A nanobody against a ParB family partition protein

A single tryptophan sits in the site we are looking at, on a helix beside a long, largely polar loop. It belongs to our target, a ParB/RepB/Spo0J family partition protein from Nostoc, or possibly one domain of it. Every structure and effect here came from computer prediction, with no experimental confirmation.

The target sequence: MTNIQIKERKVTELHPHPKNDSIYGDEDIEQLAQDIERSKWVKPLIVTPEGTIISEHRRWKAVSSLGWVTVPVEEKEFTDEIAELEALLVLVK

The starting nanobody: EVQLVESGGGLVQAGESLRLSCAASGSLSNSGEVGWYRQPPGKQREGVAAIYISGYIQYAESVKGRFAISKANAKNTVYLQMNSLRPEDTAVYYCKVMKGGRSYWGQGTQVTVSS

Co-folded model of the target and the binder:
């Protein structure tokens, strides 16, 4: 039985999912960055081993702007493109 | 604080090209996002293109294949090459840099594409 492990990945090794075409507005990311700066914590991102972000794109952008070197992630592999796209639709908040 | 100054806008005919420049007062190397947004007449400002700290580049669907964003860190400048311009690309174009948890915006440069 494989345990889910939270890892640290460099923010510069991650990238948005190609099907996530949203370019986010300023105020949502700025408020999120302020919240993260106060708490010093973010929910782990869901990423593929290749560095494709599946969930929490906004948090990645926020910590990147704050100058974080790494961010907590949970790595998941998907068996095919359909499974990955389904996860993107479900996990994108 | 980062100050941004856009240039390169103007009036062009449909099908022509323009190159926008955005000069930053500070380094762009540590920016979480550098990008271009535009506000068409009577519409909300919308994202056009962004370069993220990873080097990943994102475009709005309406400009993919026609526009290209780039930056020259040595010059603290970000560019937007706009090819095959259409009347619907008419807008005020703004440069944006996100750094230190804050967004910085230029004053904008007008691009007008006549049919």
């Amino acid at each position: 039985m494989t345990n889910i492990q939270i890892k640290e990945r460099k923010v510069t090794e991650l990238h948005p999912h190609p099907k996530n075409d949203s370019i986010y507005g300023d105020e949502d990311i700025e408020q999120l960055a302020q919240d993260i700066e106060r708490s010093k914590w973010v929910k782990p991102l869901i990423v593929t081993p290749e560095g494709t972000i599946i969930s929490e794109h906004r948090r990645w952008k926020a910590v990147s702007s704050l100058g974080w070197v790494t961010v907590p992630v949970e790595e998941k592999e998907f068996t095919d493109e359909i499974a990955e796209l389904e996860a993107l639709l479900v996990l994108v908040k | 604080e980062v100050q941004l100054v856009e240039s390169g806008g103007g009036l062009v005919q449909a099908g022509e090209s323009l190159r926008l420049s955005c000069a930053a007062s500070g380094s762009l190397s540590n920016s979480g996002e550098v990008g271009w947004y535009r506000q068409p007449p009577g519409k909300q400002r919308e994202g056009v293109a962004a370069i993220y700290i990873s080097g990943y580049i994102q475009y709005a669907e309406s400009v993919k294949g026609r526009f290209a964003i780039s930056k020259a860190n040595a010059k603290n400048t970000v560019y937007l090459q706009m090819n095959s311009l259409r009347p619907e690309d008419t807008a005020v174009y703004y440069c944006k840099v996100m750094k230190g948890g804050r967004s910085y915006w230029g004053q904008g440069t007008q691009v007008t594409v006549s049919s």

Residues are numbered sequentially along each chain, without an antibody scheme. That tryptophan, the target's Trp60, lay against Tyr52 in the binder's CDR2, while CDR3 reached the target's Asp26, Ile29, Glu30 and Ser65. Each step mutated the best binder so far, which I'll call the parent.

We begin in CDR3 with Lys99Leu, Gly101Val and Arg102Gly, after which predicted affinity was reduced. In the parent, Gly101 had hydrogen-bonded through its backbone to target Ser65, while Lys99 and Arg102 only grazed the target. The variant could not be placed reliably, so no single mutation could be blamed, and the parent stayed.

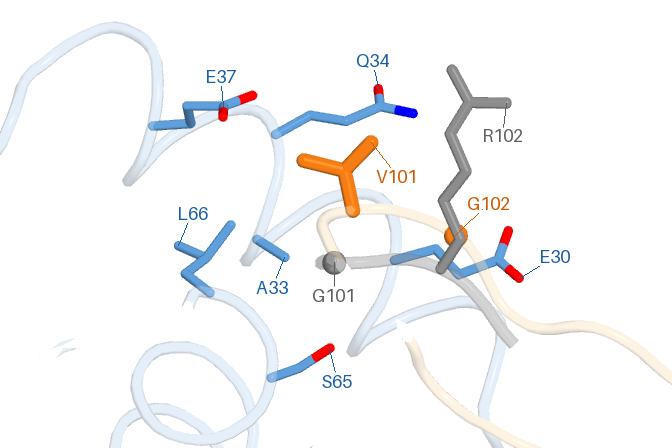
Gly101Val and Arg102Gly near target Glu30, Ser65 and Leu66, with old side chains gray, new ones orange and target residues blue. These views use one predicted model apiece and draw its polar contacts as dashes; the text goes by what most predictions agree on, which may be fewer bonds.

Given Glu33Gln, Ser54Gly and Ser103Arg, predicted binding rose. Gln33 in CDR1 brushed target Lys61, and Gly54 in CDR2 gave up serine's hydrogen bond to the backbone of target Leu14. Arg103 in CDR3 kept a backbone bond to target Glu30 and added a bond to the backbone of Glu27. A long, positive side chain plausibly suited this acidic stretch, though the credit was shared. All three were carried forward.

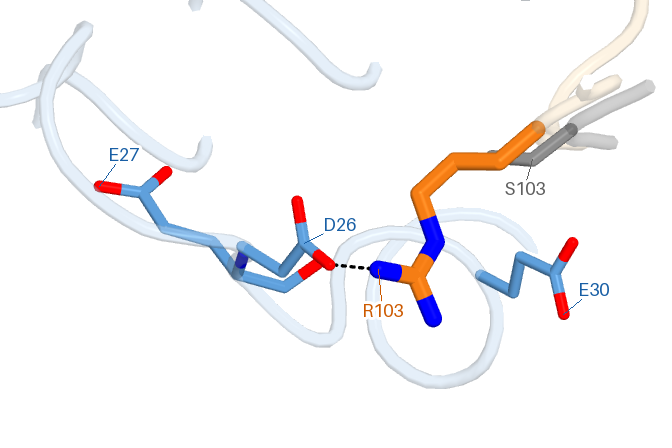
Ser103Arg with target Asp26, Glu27 and Glu30.

Met98Leu, in CDR3, favored binding in the model. Methionine had rested against target Ile29 alone, whereas leucine also reached Lys61 and Ser65, and the binder's Gln33 now hydrogen-bonded to that lysine. The branched side chain probably filled the space between the two helices better. This became the parent.

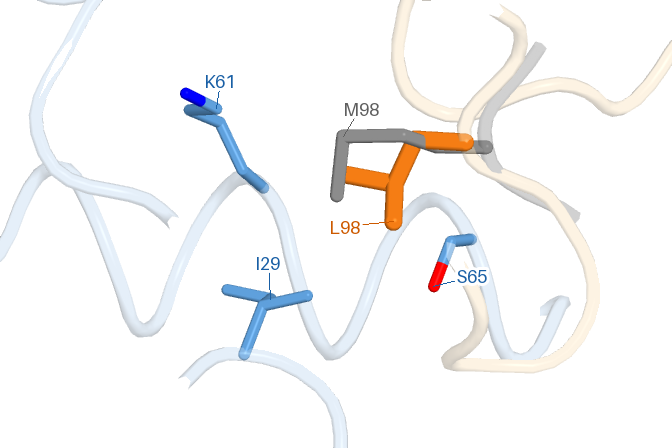
Met98Leu among target Ile29, Lys61 and Ser65.

For Gln33Glu, Gly54Asn and Arg103Ser, the computed binding outlook was negative. Glu33 formed a salt bridge with target Lys61, and Asn54 bonded to the backbone of target Thr12 and Leu14. But Arg103 had by now been lying along target Asp26, Glu27 and Ile29 and forming a salt bridge with Glu30, which serine hardly reached. That loss may have outweighed the gains, and the parent stayed.

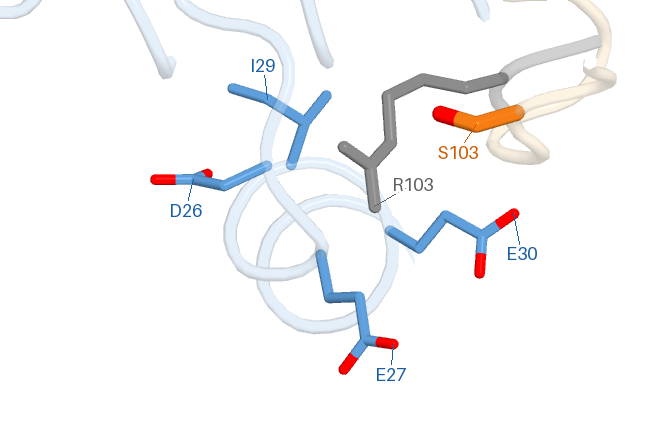
Arg103Ser with target Asp26, Glu27, Ile29 and Glu30.

Once Gly32Ala, Gln58Lys and Gly100Ser were introduced, the nanobody became a tighter binder in the prediction. In CDR1, alanine's methyl group settled against target Lys61, Ser64 and Ser65, which glycine had only skimmed. Lys58 in CDR2 bonded to the target backbone at Pro18 and Asn20, where glutamine had used Asn20 and Ile23. Ser100 preserved the backbone bond to target Ser65. The contributions could not be separated, and all three were kept.

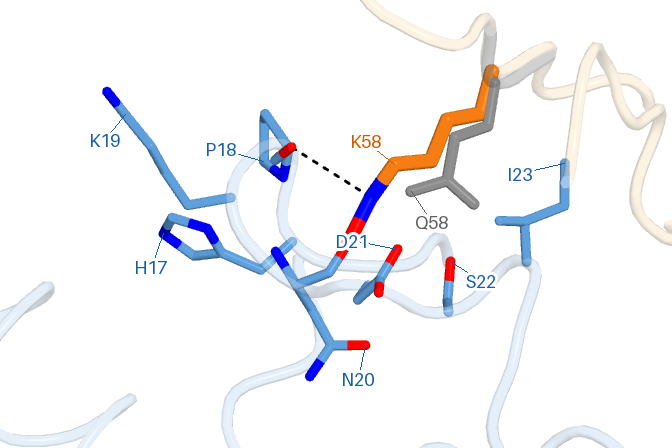
Gln58Lys beside the target loop from His17 to Ile23.

Predicted affinity after Gly101Pro was sharply reduced. Glycine's backbone had bonded to target Ser65, and the variant had no dependable pose. Proline lacks an amide hydrogen and restricts the backbone, and either could have disrupted this part of CDR3. It was dropped.

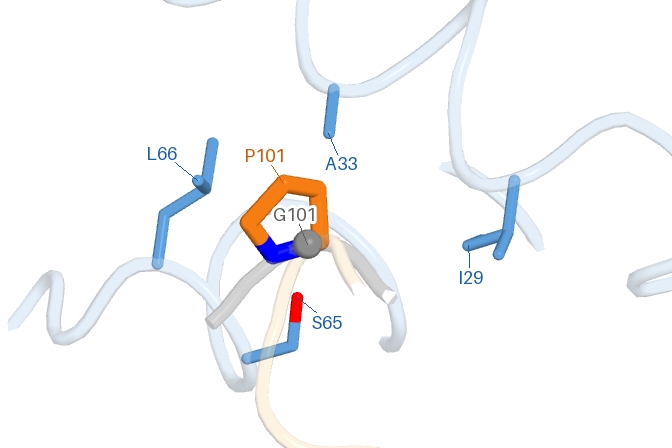
Gly101Pro laid onto the parent's pose, near target Ala33, Ser65 and Leu66.

With Gly54Thr, Tyr56Phe and Leu98Thr, modelled binding dropped steeply. Gly54 had been at the edge of target Thr12, Tyr56 against His15 and Pro16, and Leu98 against Ile29, Lys61 and Ser65. No trustworthy complex emerged. A smaller, polar residue at 98 was one plausible cause, and the parent stood.

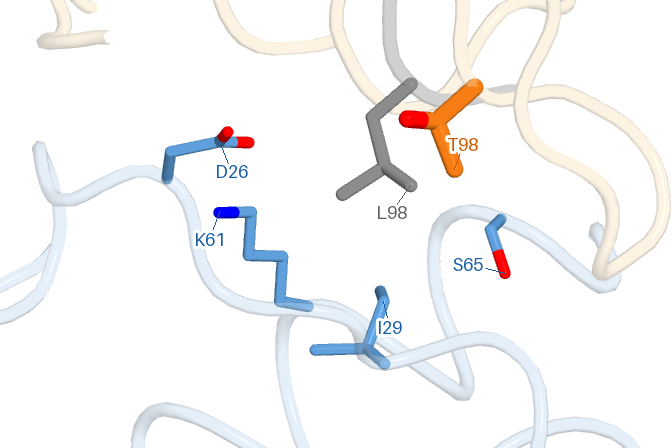
Leu98Thr with target Ile29, Lys61 and Ser65.

Together, Tyr52Glu, Tyr56Phe and Arg103Lys strongly disfavored predicted binding. Glu52 lost tyrosine's hydrogen bonds to target Ser22 and Ile23, and Phe56 held target His15 but lost Pro16. Lys103 retained the backbone bonds but not the salt bridge to target Glu30. With losses at all three positions the cause was unclear, and none was kept.

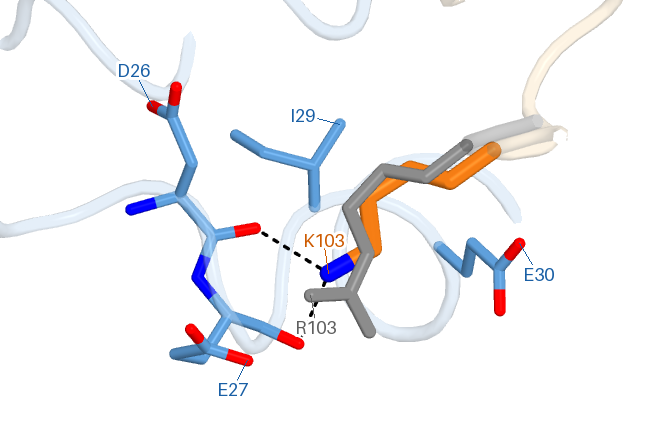
Arg103Lys with target Asp26, Glu27, Ile29 and Glu30.

For Tyr56Thr, Ser100His and Arg103Phe, the computed outlook was strongly negative. The model found no convincing placement. Threonine removed the ring that had covered target His15 and Pro16, and phenylalanine could not pair with target Glu30 as arginine had. Either might have mattered, as might histidine's bulk near target Ser65. The parent remained.

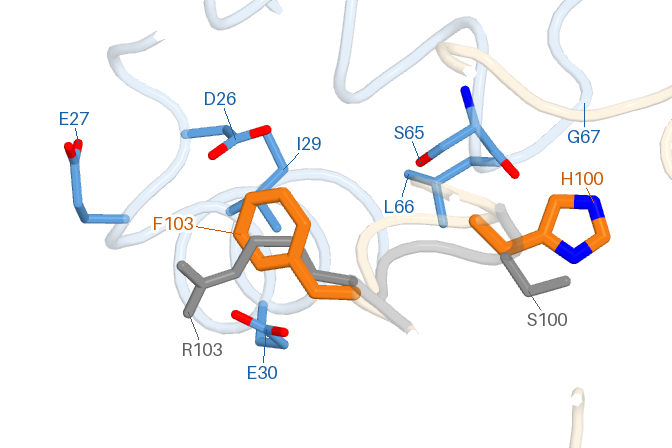
Arg103Phe and Ser100His laid onto the parent's pose, near target Asp26, Glu30 and Ser65.

With Tyr52Glu alone, the nanobody became a much weaker predicted binder. Glutamate still touched target Pro16 and Trp60 and even gained a salt bridge with Lys61. However, the bonds to target Ser22 and Ile23 vanished, as did the contacts of the binder's Ala32 and Gln33 with Lys61. Apparently a new charge pair could not replace a ring whose hydroxyl reached the loop. Tyrosine stayed, and its loss could by itself account for the earlier result with Tyr56Phe and Arg103Lys.

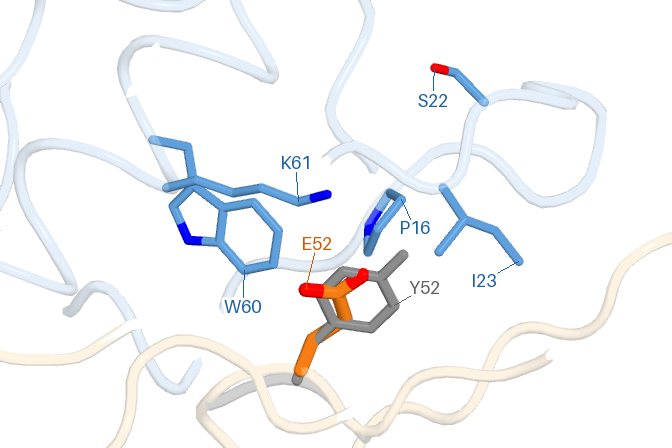
Tyr52Glu among target Pro16, Ser22, Ile23, Trp60 and Lys61.

Modelled affinity after Gly101Ser was reduced. The backbone bond to target Ser65 survived, but the binder's Ala32 lost target Lys61 and its Arg102 lost target Glu30. Taken with proline, this suggested that the position needed glycine's small size or backbone freedom, so glycine stayed.

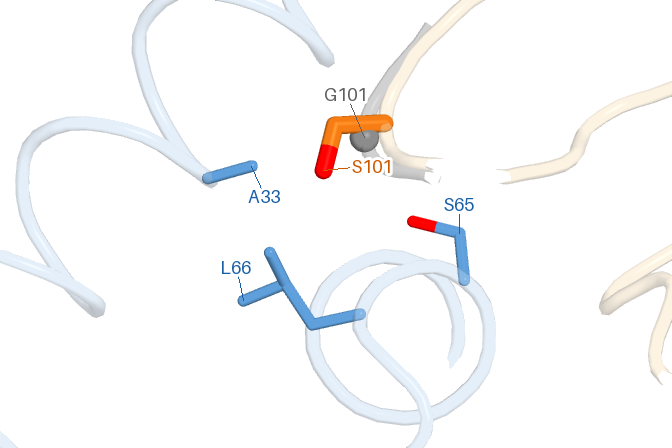
Gly101Ser near target Ala33, Ser65 and Leu66.

Given Ser100Gln, predicted binding stayed about level. Both residues made the same backbone-to-backbone bond with target Ser65, so the side chain probably mattered little. The parent kept its serine.

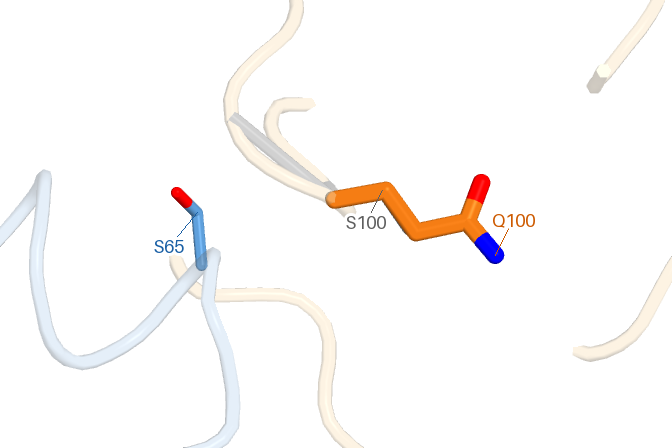
Ser100Gln beside target Ser65.

Ala32Pro, Ile53Leu and Gly101Asp heavily disfavored binding in the model. Ala32 had fitted against the target's Lys61 helix, and Ile53 in CDR2 against target Val11, Thr12, Trp60 and Ser64. The variant's pose was too uncertain to read. Losing Gly101 again was a reasonable suspect, though not an isolated one, and the set was discarded.

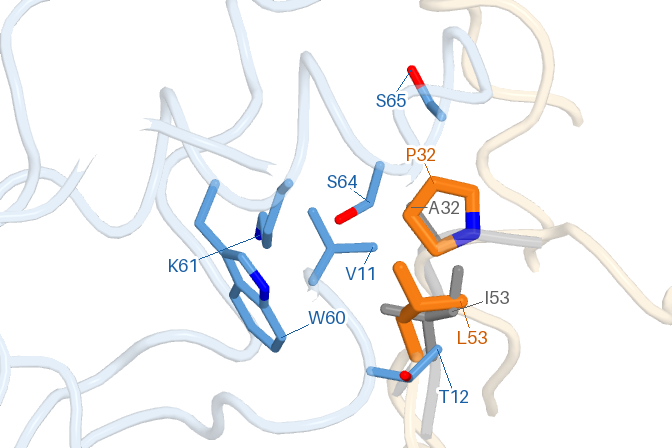
Ile53Leu and Ala32Pro laid onto the parent's pose, near target Val11, Thr12, Trp60 and Lys61.

For Ala50Leu, Lys96Arg and Leu98Ser, the predicted outlook was decidedly negative. Leu50 in CDR2 still met target Ile23, and Arg96 in CDR3 kept the salt bridge to target Asp26 while adding a bond to the backbone of Glu27. Ser98, though, lost target Ile29 and Lys61 and scarcely reached Ser65. That missing packing seemed the likeliest cause, and the parent was retained.

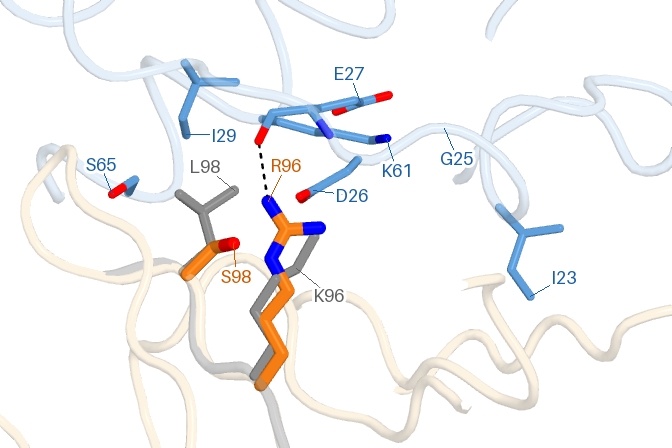
Leu98Ser and Lys96Arg with target Asp26, Glu27, Ile29 and Lys61.

Once Arg102Asp was introduced, the nanobody was predicted to be a far weaker binder. Arginine had lain against target Glu30, and aspartate put a negative charge there instead. Repulsion probably unsettled the wider interface, since the binder's framework Tyr37 also lost its hold on target Ile23. Arginine stayed.

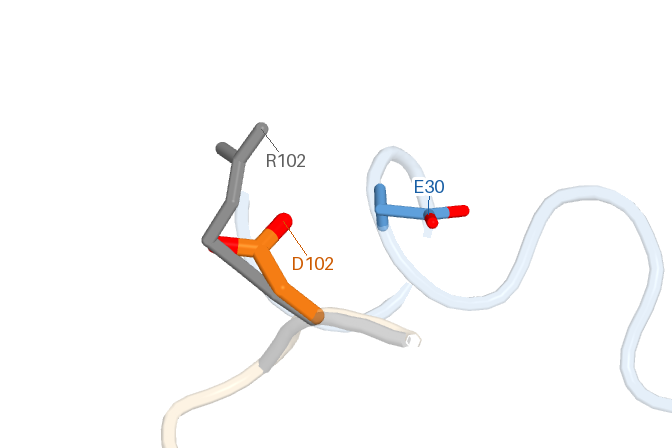
Arg102Asp beside target Glu30.

Computed affinity after Tyr56Phe, Leu98Val and Gly101Tyr was greatly reduced, and no reliable pose was found. The mutations removed a hydroxyl from the ring on target His15 and Pro16, shortened the side chain on target Ile29, and put a large ring where glycine had met target Ser65. The last fitted the pattern at 101, but their effects could not be untangled. The parent stayed.

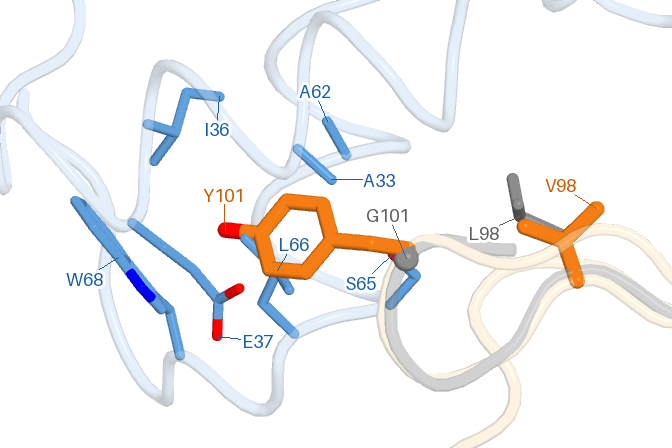
Gly101Tyr and Leu98Val laid onto the parent's pose, near target Ala33, Ser65, Leu66 and Trp68.

The best design overall was therefore the one from the fifth step, carrying Gly32Ala, Glu33Gln, Ser54Gly, Gln58Lys, Met98Leu, Gly100Ser and Ser103Arg. It was predicted to bind far better than the start, with a confidently modelled interface.

Its sequence: EVQLVESGGGLVQAGESLRLSCAASGSLSNSAQVGWYRQPPGKQREGVAAIYIGGYIKYAESVKGRFAISKANAKNTVYLQMNSLRPEDTAVYYCKVLKSGRRYWGQGTQVTVSS

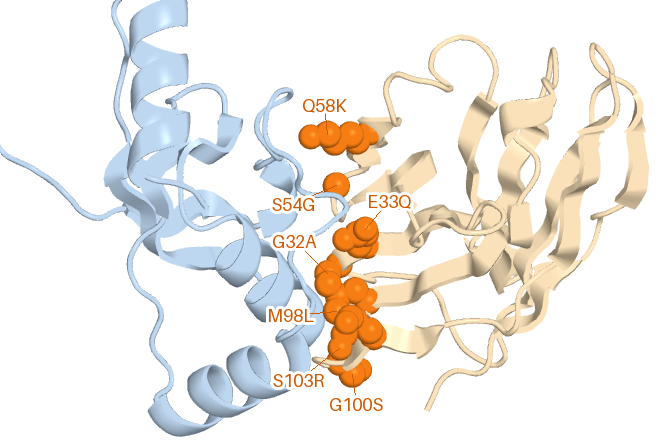
The final complex, with the target pale blue, the binder pale orange and side chains that differ from the start as orange spheres.

So what did this target want? Single mutations gave the clearest evidence. The predictions favored binder Tyr52 spanning target Trp60 and the Ser22 loop, Leu98 filling the space between target Ile29 and Lys61, Gly101 against target Ser65, and Arg102 beside target Glu30. Position 100 worked through its backbone and tolerated glutamine.

Less directly, they favored binder Lys96 and Arg103 along the target's acidic stretch from Asp26 to Glu30, and Ala32 and Gln33 at target Lys61. The binder's Tyr37, Tyr56 and Lys58 held the target loop, and Ile53 packed beside target Trp60, though none was tested alone. The predictions argued against acidic residues at binder positions 52 and 102, any side chain tried at 101, and probably smaller or polar residues at 98.